The surface the binder covers combines strands, loops and one helix. It belongs to a DUF402 domain-containing protein from Paenibacillaceae, and the binder is a nanobody, a single antibody domain that reaches its target mainly through three loops, CDR1 to CDR3. Every structure and every outcome below was computed, not measured at the bench.

Target: MNNDCEVNVISPILPGVGIGIFTLKNHIKNYYDILKYYTVDKLDPYCEDDRKYAFLRSPFQMVFCIADCVHVVFHTMNGKLIEVTVLNGYKGCFNNRIYVGMPLSKFIELEPEFFCDVAAGIECYKHPQIKGISINHDPYFKIVESISVYVEEMYDENLEQIRKFERGDW

Starting nanobody: EVQLVESGGGLVQPGGSLRLSCTASGMTSVLYAIGWYRQAPGNQRELAATITTTDFIFYADSVKGRFTISRDKNTVYLQMNSLKPEDTAVYYCHLMNLRFPAGGPKYWGQGTQVTVSS

A model of the two together, with the target as the first chain:
């Protein structure tokens, strides 16, 4: 019963590289066998994110909600995978010990170089040397709510590079 | 905390024009998208137009050529020309922080009624 379209929930979380079969910068066409069953919703500010469908998050970000615990984001202009986010139910780890659902205090103890990056969003931790990873926490329950790996082009501070990214010229 | 202040809207005859504005404050990021979603009775809320702080613009097919979105610092304007009865909806200003990898918090205005009828 091996299905090549199955998404596993145990693969390591690899900053700037990917998670499991989802490799950053790969073209959406490489995932057609998984994605062809998803319903595309053009707008859903109130849609539940844990269902099998897709929506535009921004003019250049299309999100697919795969299984209950994996979100993948493709760039609308060039079709490249720009982000993979794992949520509650994912069992793989970053650095063999950082996982979704762990207490935030334990995360901070184990990874003291991560810092809260308020400019990138509320309750988002980034590392000054390890690029392409974000540890996202739940401010009410004080847990690691999700972990994202992403392309650095998405968060470049240089205005010309941001415009090239938005146009898909990367 | 992010706040969105909307203005504009109203009742207009087909073929008429209206201008909406939305002023955002309290953002901690310089990279975000501001725009309008609209919701007609019985329908899902849909994106009409949005603009980023780098002036990247998206229009829904249903409004292209009739609506123009523009930005002056933290204020975004939607010029709606050649209005049709199908454009009747509540228009919600929407702001999204593009720096948040997991799709971040979404901020909504209170909504502005636009009614197009003869």

Residues are numbered sequentially along each chain. On the target, P59 and F60 form a nonpolar loop, and L159, I162 and E166 line one side of a helix. Near A120, the loop residues Y155 and E157 add polar and acidic character. In the starting model, the binder's CDR1 and CDR2 met the helix and the P59/F60 loop, while CDR3 reached from R57 to E157. Each step below changed two binder residues of the incumbent, the best design so far, so its outcome belongs to the pair unless another step separates them.

### Step 1: L98E + R99Y

The double mutant L98E + R99Y was a poorer predicted binder than the starting design, which remained the incumbent. In CDR3, the binder's L98 had packed against the target's F60, while R99 paired its charge with E157 and hydrogen-bonded to the backbone of Y155 and D156. The variant's placement was too uncertain to read new contacts. A likely factor is that tyrosine cannot replace arginine's positive charge beside E157.

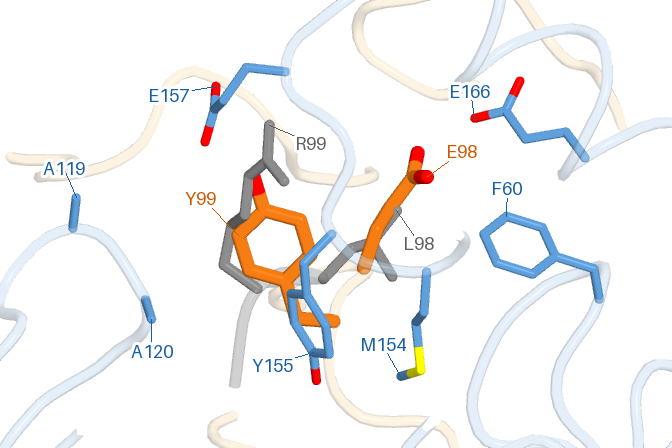
Close-up of L98E and R99Y laid onto the earlier design's pose, with the old side chains gray, the new ones orange and the target's residues, including F60, Y155 and E157, blue. Throughout, dashed lines are the polar contacts of just the one model drawn; the text goes by what most predictions agree on, which may be fewer bonds.

### Step 2: T50K + G103L

T50K, in CDR2, was combined with G103L, in CDR3. The pair was expected to reduce affinity, and the incumbent stayed. T50 had packed on the target's P59; G103 had only grazed R57. No dependable model of the new contacts emerged. Leucine is much bulkier than glycine, so crowding at position 103 may have contributed, though the effect of T50K cannot be separated from it.

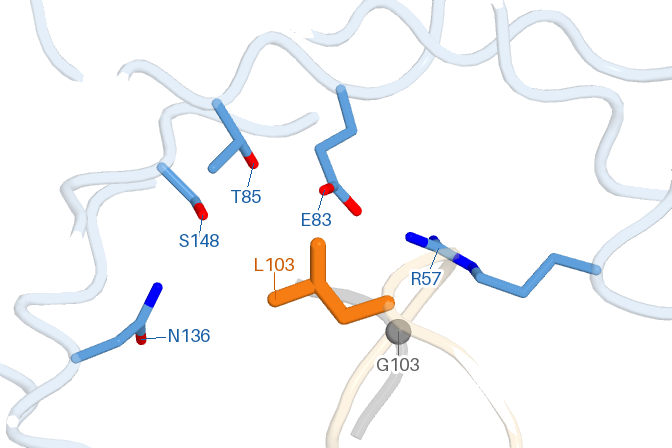
Close-up of G103L laid onto the earlier design's pose, with the target's R57, E83 and S148 among the residues drawn.

### Step 3: T52I + P101K

With T52I in CDR2 and P101K in CDR3, the variant underperformed the incumbent in silico and was set aside. The binder's T52 had made only slight contact with F60 and E166. P101 was more engaged: it packed on S134, Y150 and Y155, and its backbone hydrogen-bonded to R57. The new arrangement was not resolved with confidence. Replacing compact, nonpolar proline with a long, charged side chain plausibly disturbed that packing.

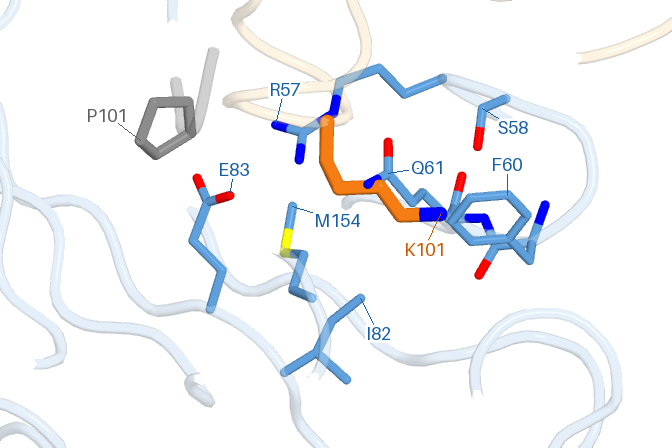
Close-up of P101K laid onto the earlier design's pose, with the target's R57, F60 and E83 among the residues drawn.

### Step 4: L31D + R99K

L31D in CDR1 and R99K in CDR3 left predicted binding about level with the incumbent, which was retained. D31 still packed on the target's I162, but now placed a negative charge near E166. K99 packed on M154, Y155 and E157, and its side chain hydrogen-bonded to the backbone of M154 and D156. The neighboring L98 lost its packing on F60. Lysine's retained positive charge may help explain why this change at position 99 was tolerated.

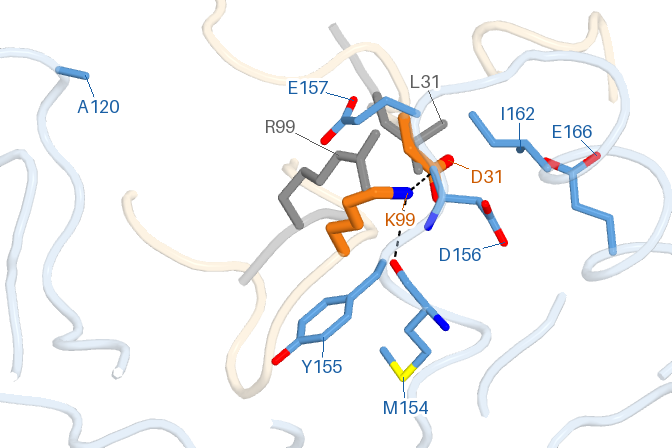
Close-up of L31D and R99K, with the target's Y155, E157, I162 and E166 among the residues drawn.

### Step 5: T52H + P101H

Two histidines, T52H and P101H, were expected to hurt binding, so the incumbent was unchanged. They replaced the lightly engaged T52 and the well-packed P101, which had rested against the target's S134, Y150 and Y155. The model gave no trustworthy view of the histidines' contacts. As with lysine, a larger and more polar side chain at position 101 may have suited this site less well than proline, but T52H could also have contributed.

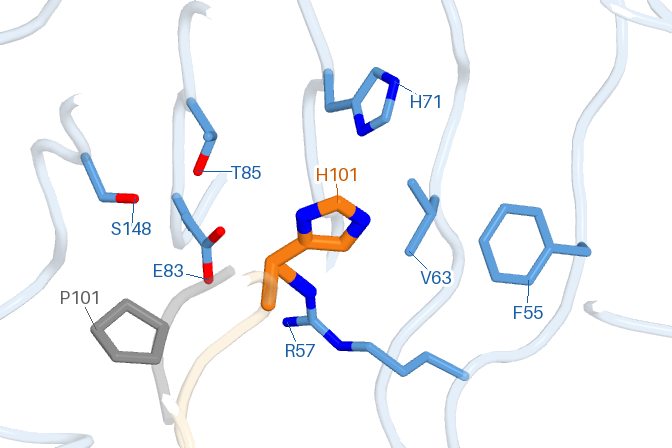
Close-up of P101H, with the target's R57, E83 and S148 among the residues drawn.

### Step 6: T50V + T54R

The CDR2 pair T50V + T54R was predicted to diminish binding, and the incumbent held its place. T50 had packed on P59. T54 had touched the target's L159 and I162 and hydrogen-bonded to E166. The variant's pose was unreliable. Arginine's much greater size may have been hard to fit where threonine sat against the helix; nothing in the contacts shows what T50V did.

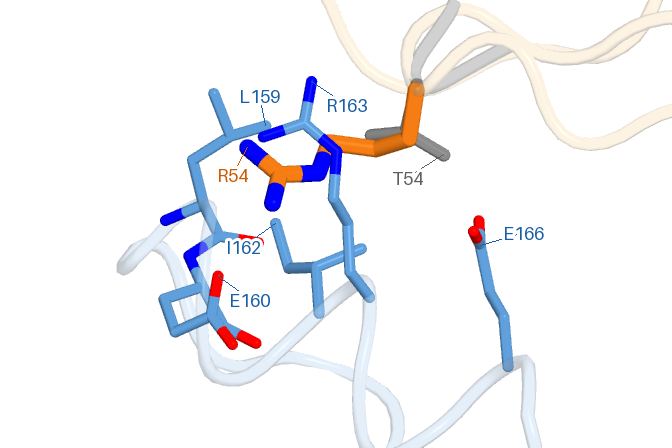
Close-up of T54R laid onto the earlier design's pose, with the target's L159, I162, R163 and E166 among the residues drawn.

### Step 7: L98M + R99Y

L98M + R99Y was also a poorer predicted binder than the incumbent, which was not replaced. Here position 98 stayed nonpolar, whereas step 1 had made it acidic. R99Y was common to both, and again removed the positive charge that had paired with the target's E157. That loss is a reasonable suspect, but no step tested R99Y alone, and the new contacts could not be placed securely.

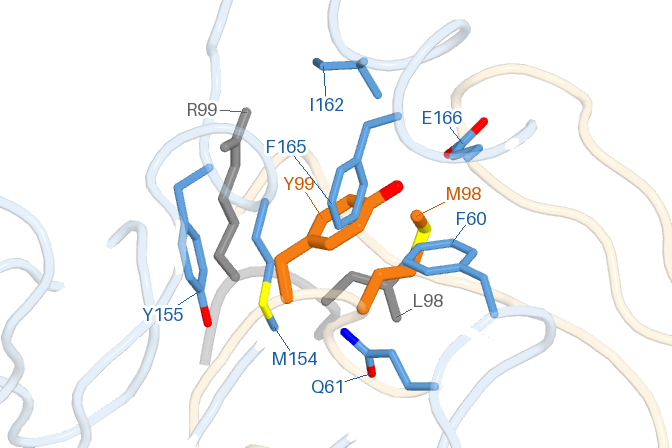
Close-up of L98M and R99Y laid onto the earlier design's pose, with the target's F60, M154 and Y155 among the residues drawn.

### Step 8: F100I + A102G

Within CDR3, F100I + A102G outperformed the incumbent in silico and became the new incumbent. F100 had packed on the target's C124; I100 packed on A120 instead. A102 had made only light contacts around R57 and E83, whereas the backbone of G102 hydrogen-bonded to E83. That added hydrogen bond may have contributed, but the two mutations were not separated.

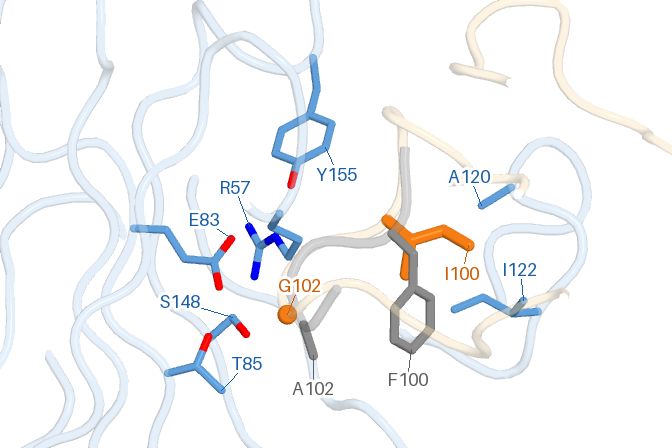
Close-up of F100I and A102G, with the target's R57, E83 and A120 among the residues drawn.

### Step 9: L31I + G103R

L31I in CDR1, joined with G103R in CDR3, was expected to reduce affinity; the design from step 8 stayed the incumbent. L31 had packed on the target's I162, and G103 had barely met R57. The variant's contacts remained unclear. Arginine, like leucine in step 2, put a large side chain where glycine had been, so limited room is a plausible reason. L31I was the gentler change, but it was not tested separately.

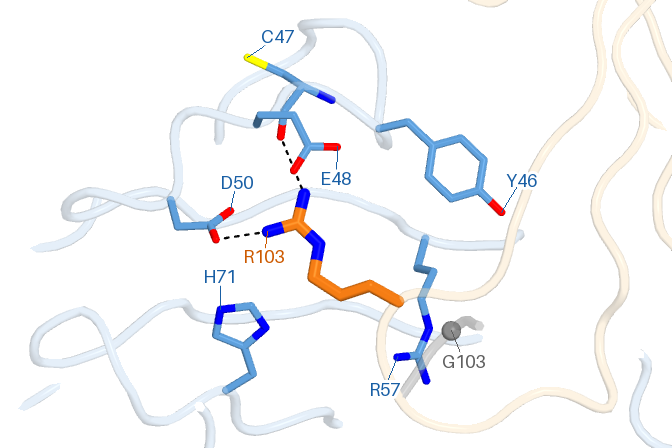
Close-up of G103R, with the target's Y46, E48, D50 and R57 among the residues drawn.

### Step 10: F56L + G104A

F56L in CDR2 and G104A in CDR3 were together predicted to boost binding, and this design became the incumbent. L56 kept the contacts of F56 with the target's P59, F60 and E166. Position 104 had no steady target contact before or after. Nearby, P101 gained packing on E83 and S148 and lost it on K126. These small shifts do not fully explain the gain.

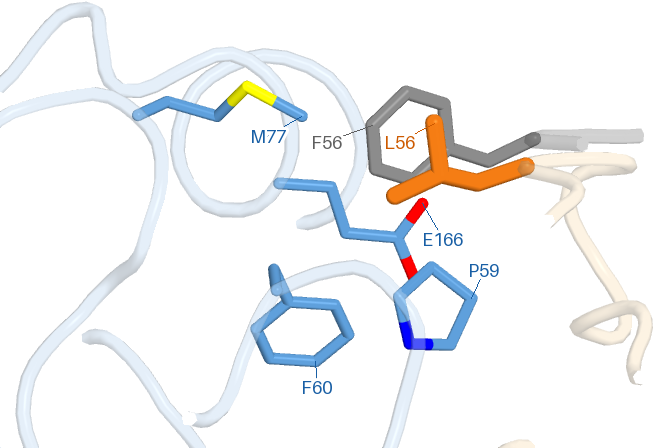
Close-up of F56L, with the target's P59, F60, M77 and E166 drawn.

### Step 11: L56F + I100F

L56F + I100F restored phenylalanine at two positions, and the result was a far poorer predicted binder. The incumbent therefore kept L56, packed on the target's P59, F60 and E166, and I100, packed on A120. No firm placement was obtained for the two aromatic rings. Their extra bulk may have fitted badly in the altered interface, but the step cannot say which ring mattered more.

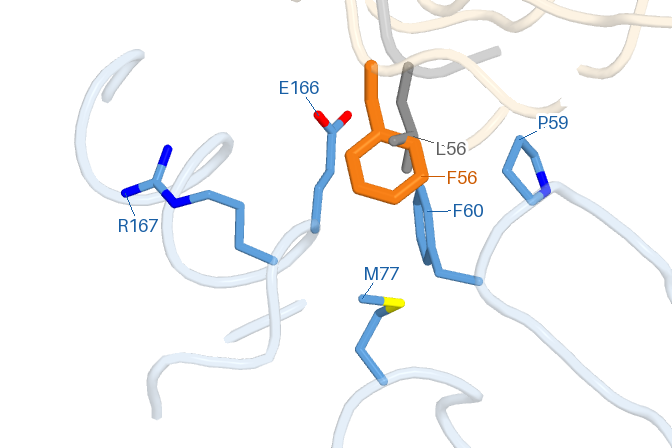
Close-up of L56F, with the target's P59, F60, M77 and E166 among the residues drawn.

### Step 12: T28V + I100V

T28V in CDR1 and I100V in CDR3 made little predicted difference, so the incumbent was kept. The contact at position 28 moved from the target's A119 to A120, while V100 packed on A120 just as I100 had. Valine and isoleucine are both branched, nonpolar and similar in size, which fits the near-unchanged outcome.

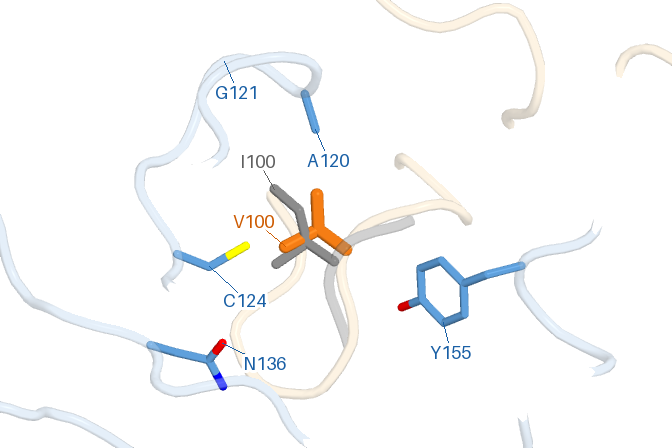
Close-up of I100V, with the target's A120, C124 and Y155 among the residues drawn.

### Step 13: T28S + Y107K

T28S + Y107K underperformed in silico, leaving the incumbent in place. T28 had packed on the target's A119, but S28 only brushed A120; serine's smaller side chain may account for that weaker contact. Y107 had grazed E123, while the backbone of K107 hydrogen-bonded to Y46. Binder residues Y37 and W108 also gained packing on P45, and L98 on S58. The poorer outcome despite these gains is not fully explained.

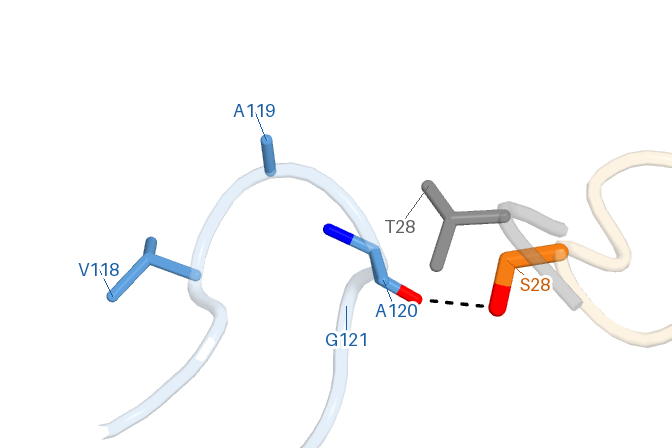
Close-up of T28S, with the target's V118, A119, A120 and G121 drawn.

### Step 14: R99N + G102A

The CDR3 pair R99N + G102A was expected to hurt binding badly, and the incumbent remained. R99 had paired with the target's E157, hydrogen-bonded through its side chain to the backbone of Y155, and packed on A120 and Y155. The backbone of G102 had hydrogen-bonded to E83. The variant yielded no dependable contacts. Asparagine's lack of positive charge may be part of the reason, with G102A's share unknown.

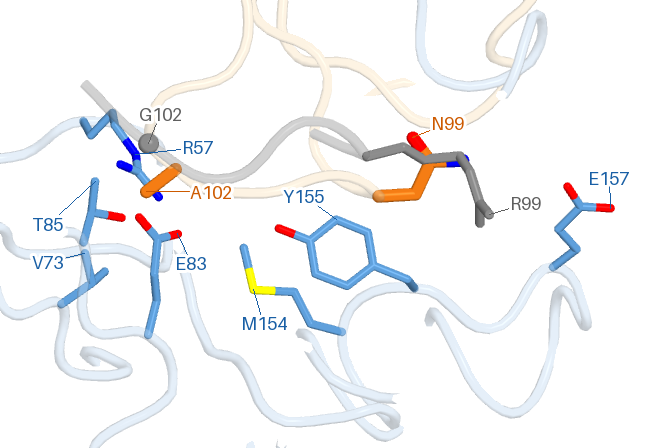
Close-up of R99N and G102A laid onto the earlier design's pose, with the target's R57, E83, Y155 and E157 among the residues drawn.

### Step 15: I57F + F58S

I57F + F58S, both in CDR2, gave predicted binding close to the incumbent's, and neither was adopted. Position 57 touched the target's P59 only lightly in either form. F58 had packed on the target's L56 and P59; the smaller S58 kept only P59. That surviving contact may have softened the loss of the aromatic ring.

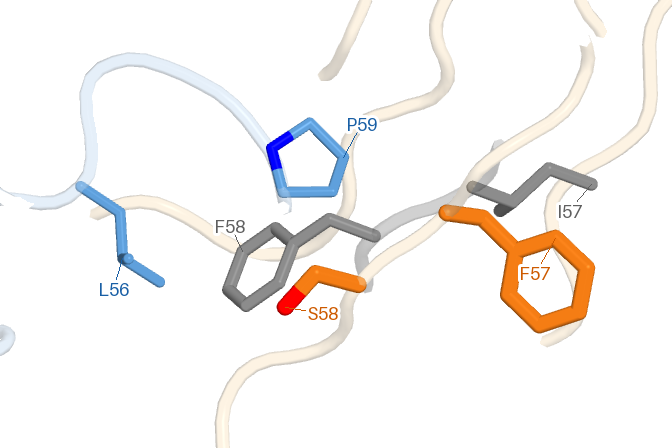
Close-up of I57F and F58S, with the target's L56 and P59 drawn.

### Step 16: N97L + P105V

In CDR3, N97L + P105V was a far better predicted binder than the incumbent and replaced it. N97 had barely met A119 and A120, but L97 packed on A120. P105 had no steady target contact, while V105 packed on A120 and I122. The binder also shifted: V30 gained E157 and L159, and L47 gained P59, while T50, T52 and L56 lost their packing on P59. Added nonpolar contact plausibly helped, although the pair was not split.

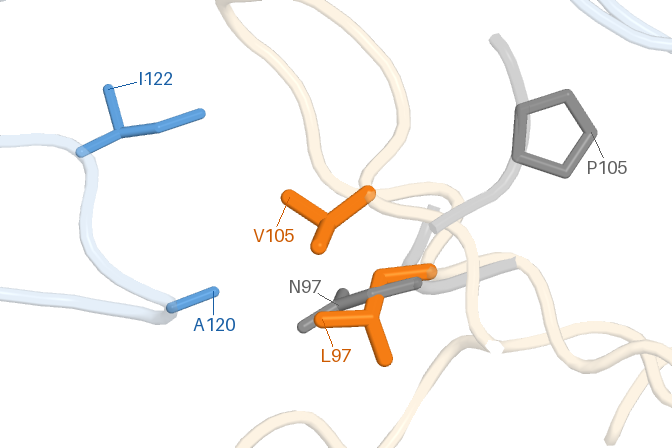
Close-up of N97L and P105V, with the old binder laid onto the new pose and the target's A120 and I122 drawn.

### The design that emerged

The design from step 16 was the best overall, predicted to bind far better than the start. It carries F56L, N97L, F100I, A102G, G104A and P105V.

Final nanobody: EVQLVESGGGLVQPGGSLRLSCTASGMTSVLYAIGWYRQAPGNQRELAATITTTDLIFYADSVKGRFTISRDKNTVYLQMNSLKPEDTAVYYCHLMLLRIPGGAVKYWGQGTQVTVSS

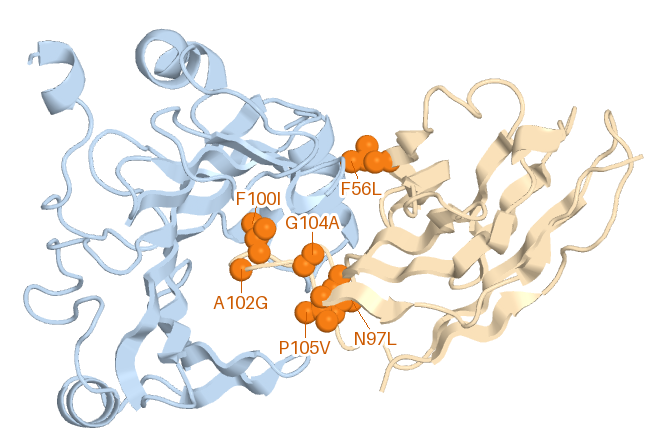
The whole final complex, with the target pale blue, the binder pale orange and the side chains that differ from the start shown as orange spheres.

### What this target wants from a binder

The predictions favored nonpolar side chains of moderate size around the target's A120 and I122: leucine at 97, isoleucine or valine at 100, and valine at 105. In the final model, I100 itself had moved to I82 and M154. Leucine at 56 suited the surface by F60, M77 and E166, and phenylalanine at both 56 and 100 was best avoided once the interface had changed.

At position 101, compact proline packed among E83, S134, S148 and Y150; both polar replacements fared worse, always alongside a change at T52. Glycine at 102 offered backbone hydrogen bonds to R57 and E83, and glycine at 103 was best left small. Threonine at 54 met the helix at I162, R163 and E166, where arginine was unfavorable in its one paired test.

Position 99 favored a positive charge: lysine was tolerated, while tyrosine and asparagine appeared only in poorer pairs. That lesson is provisional, because in the final model R99 packed on A119 and no longer paired with E157. Position 31 tolerated aspartate in one pair, so its packing on I162 seems useful rather than strictly required. Because mutations came in pairs, single changes would be the clearest next test of these preferences.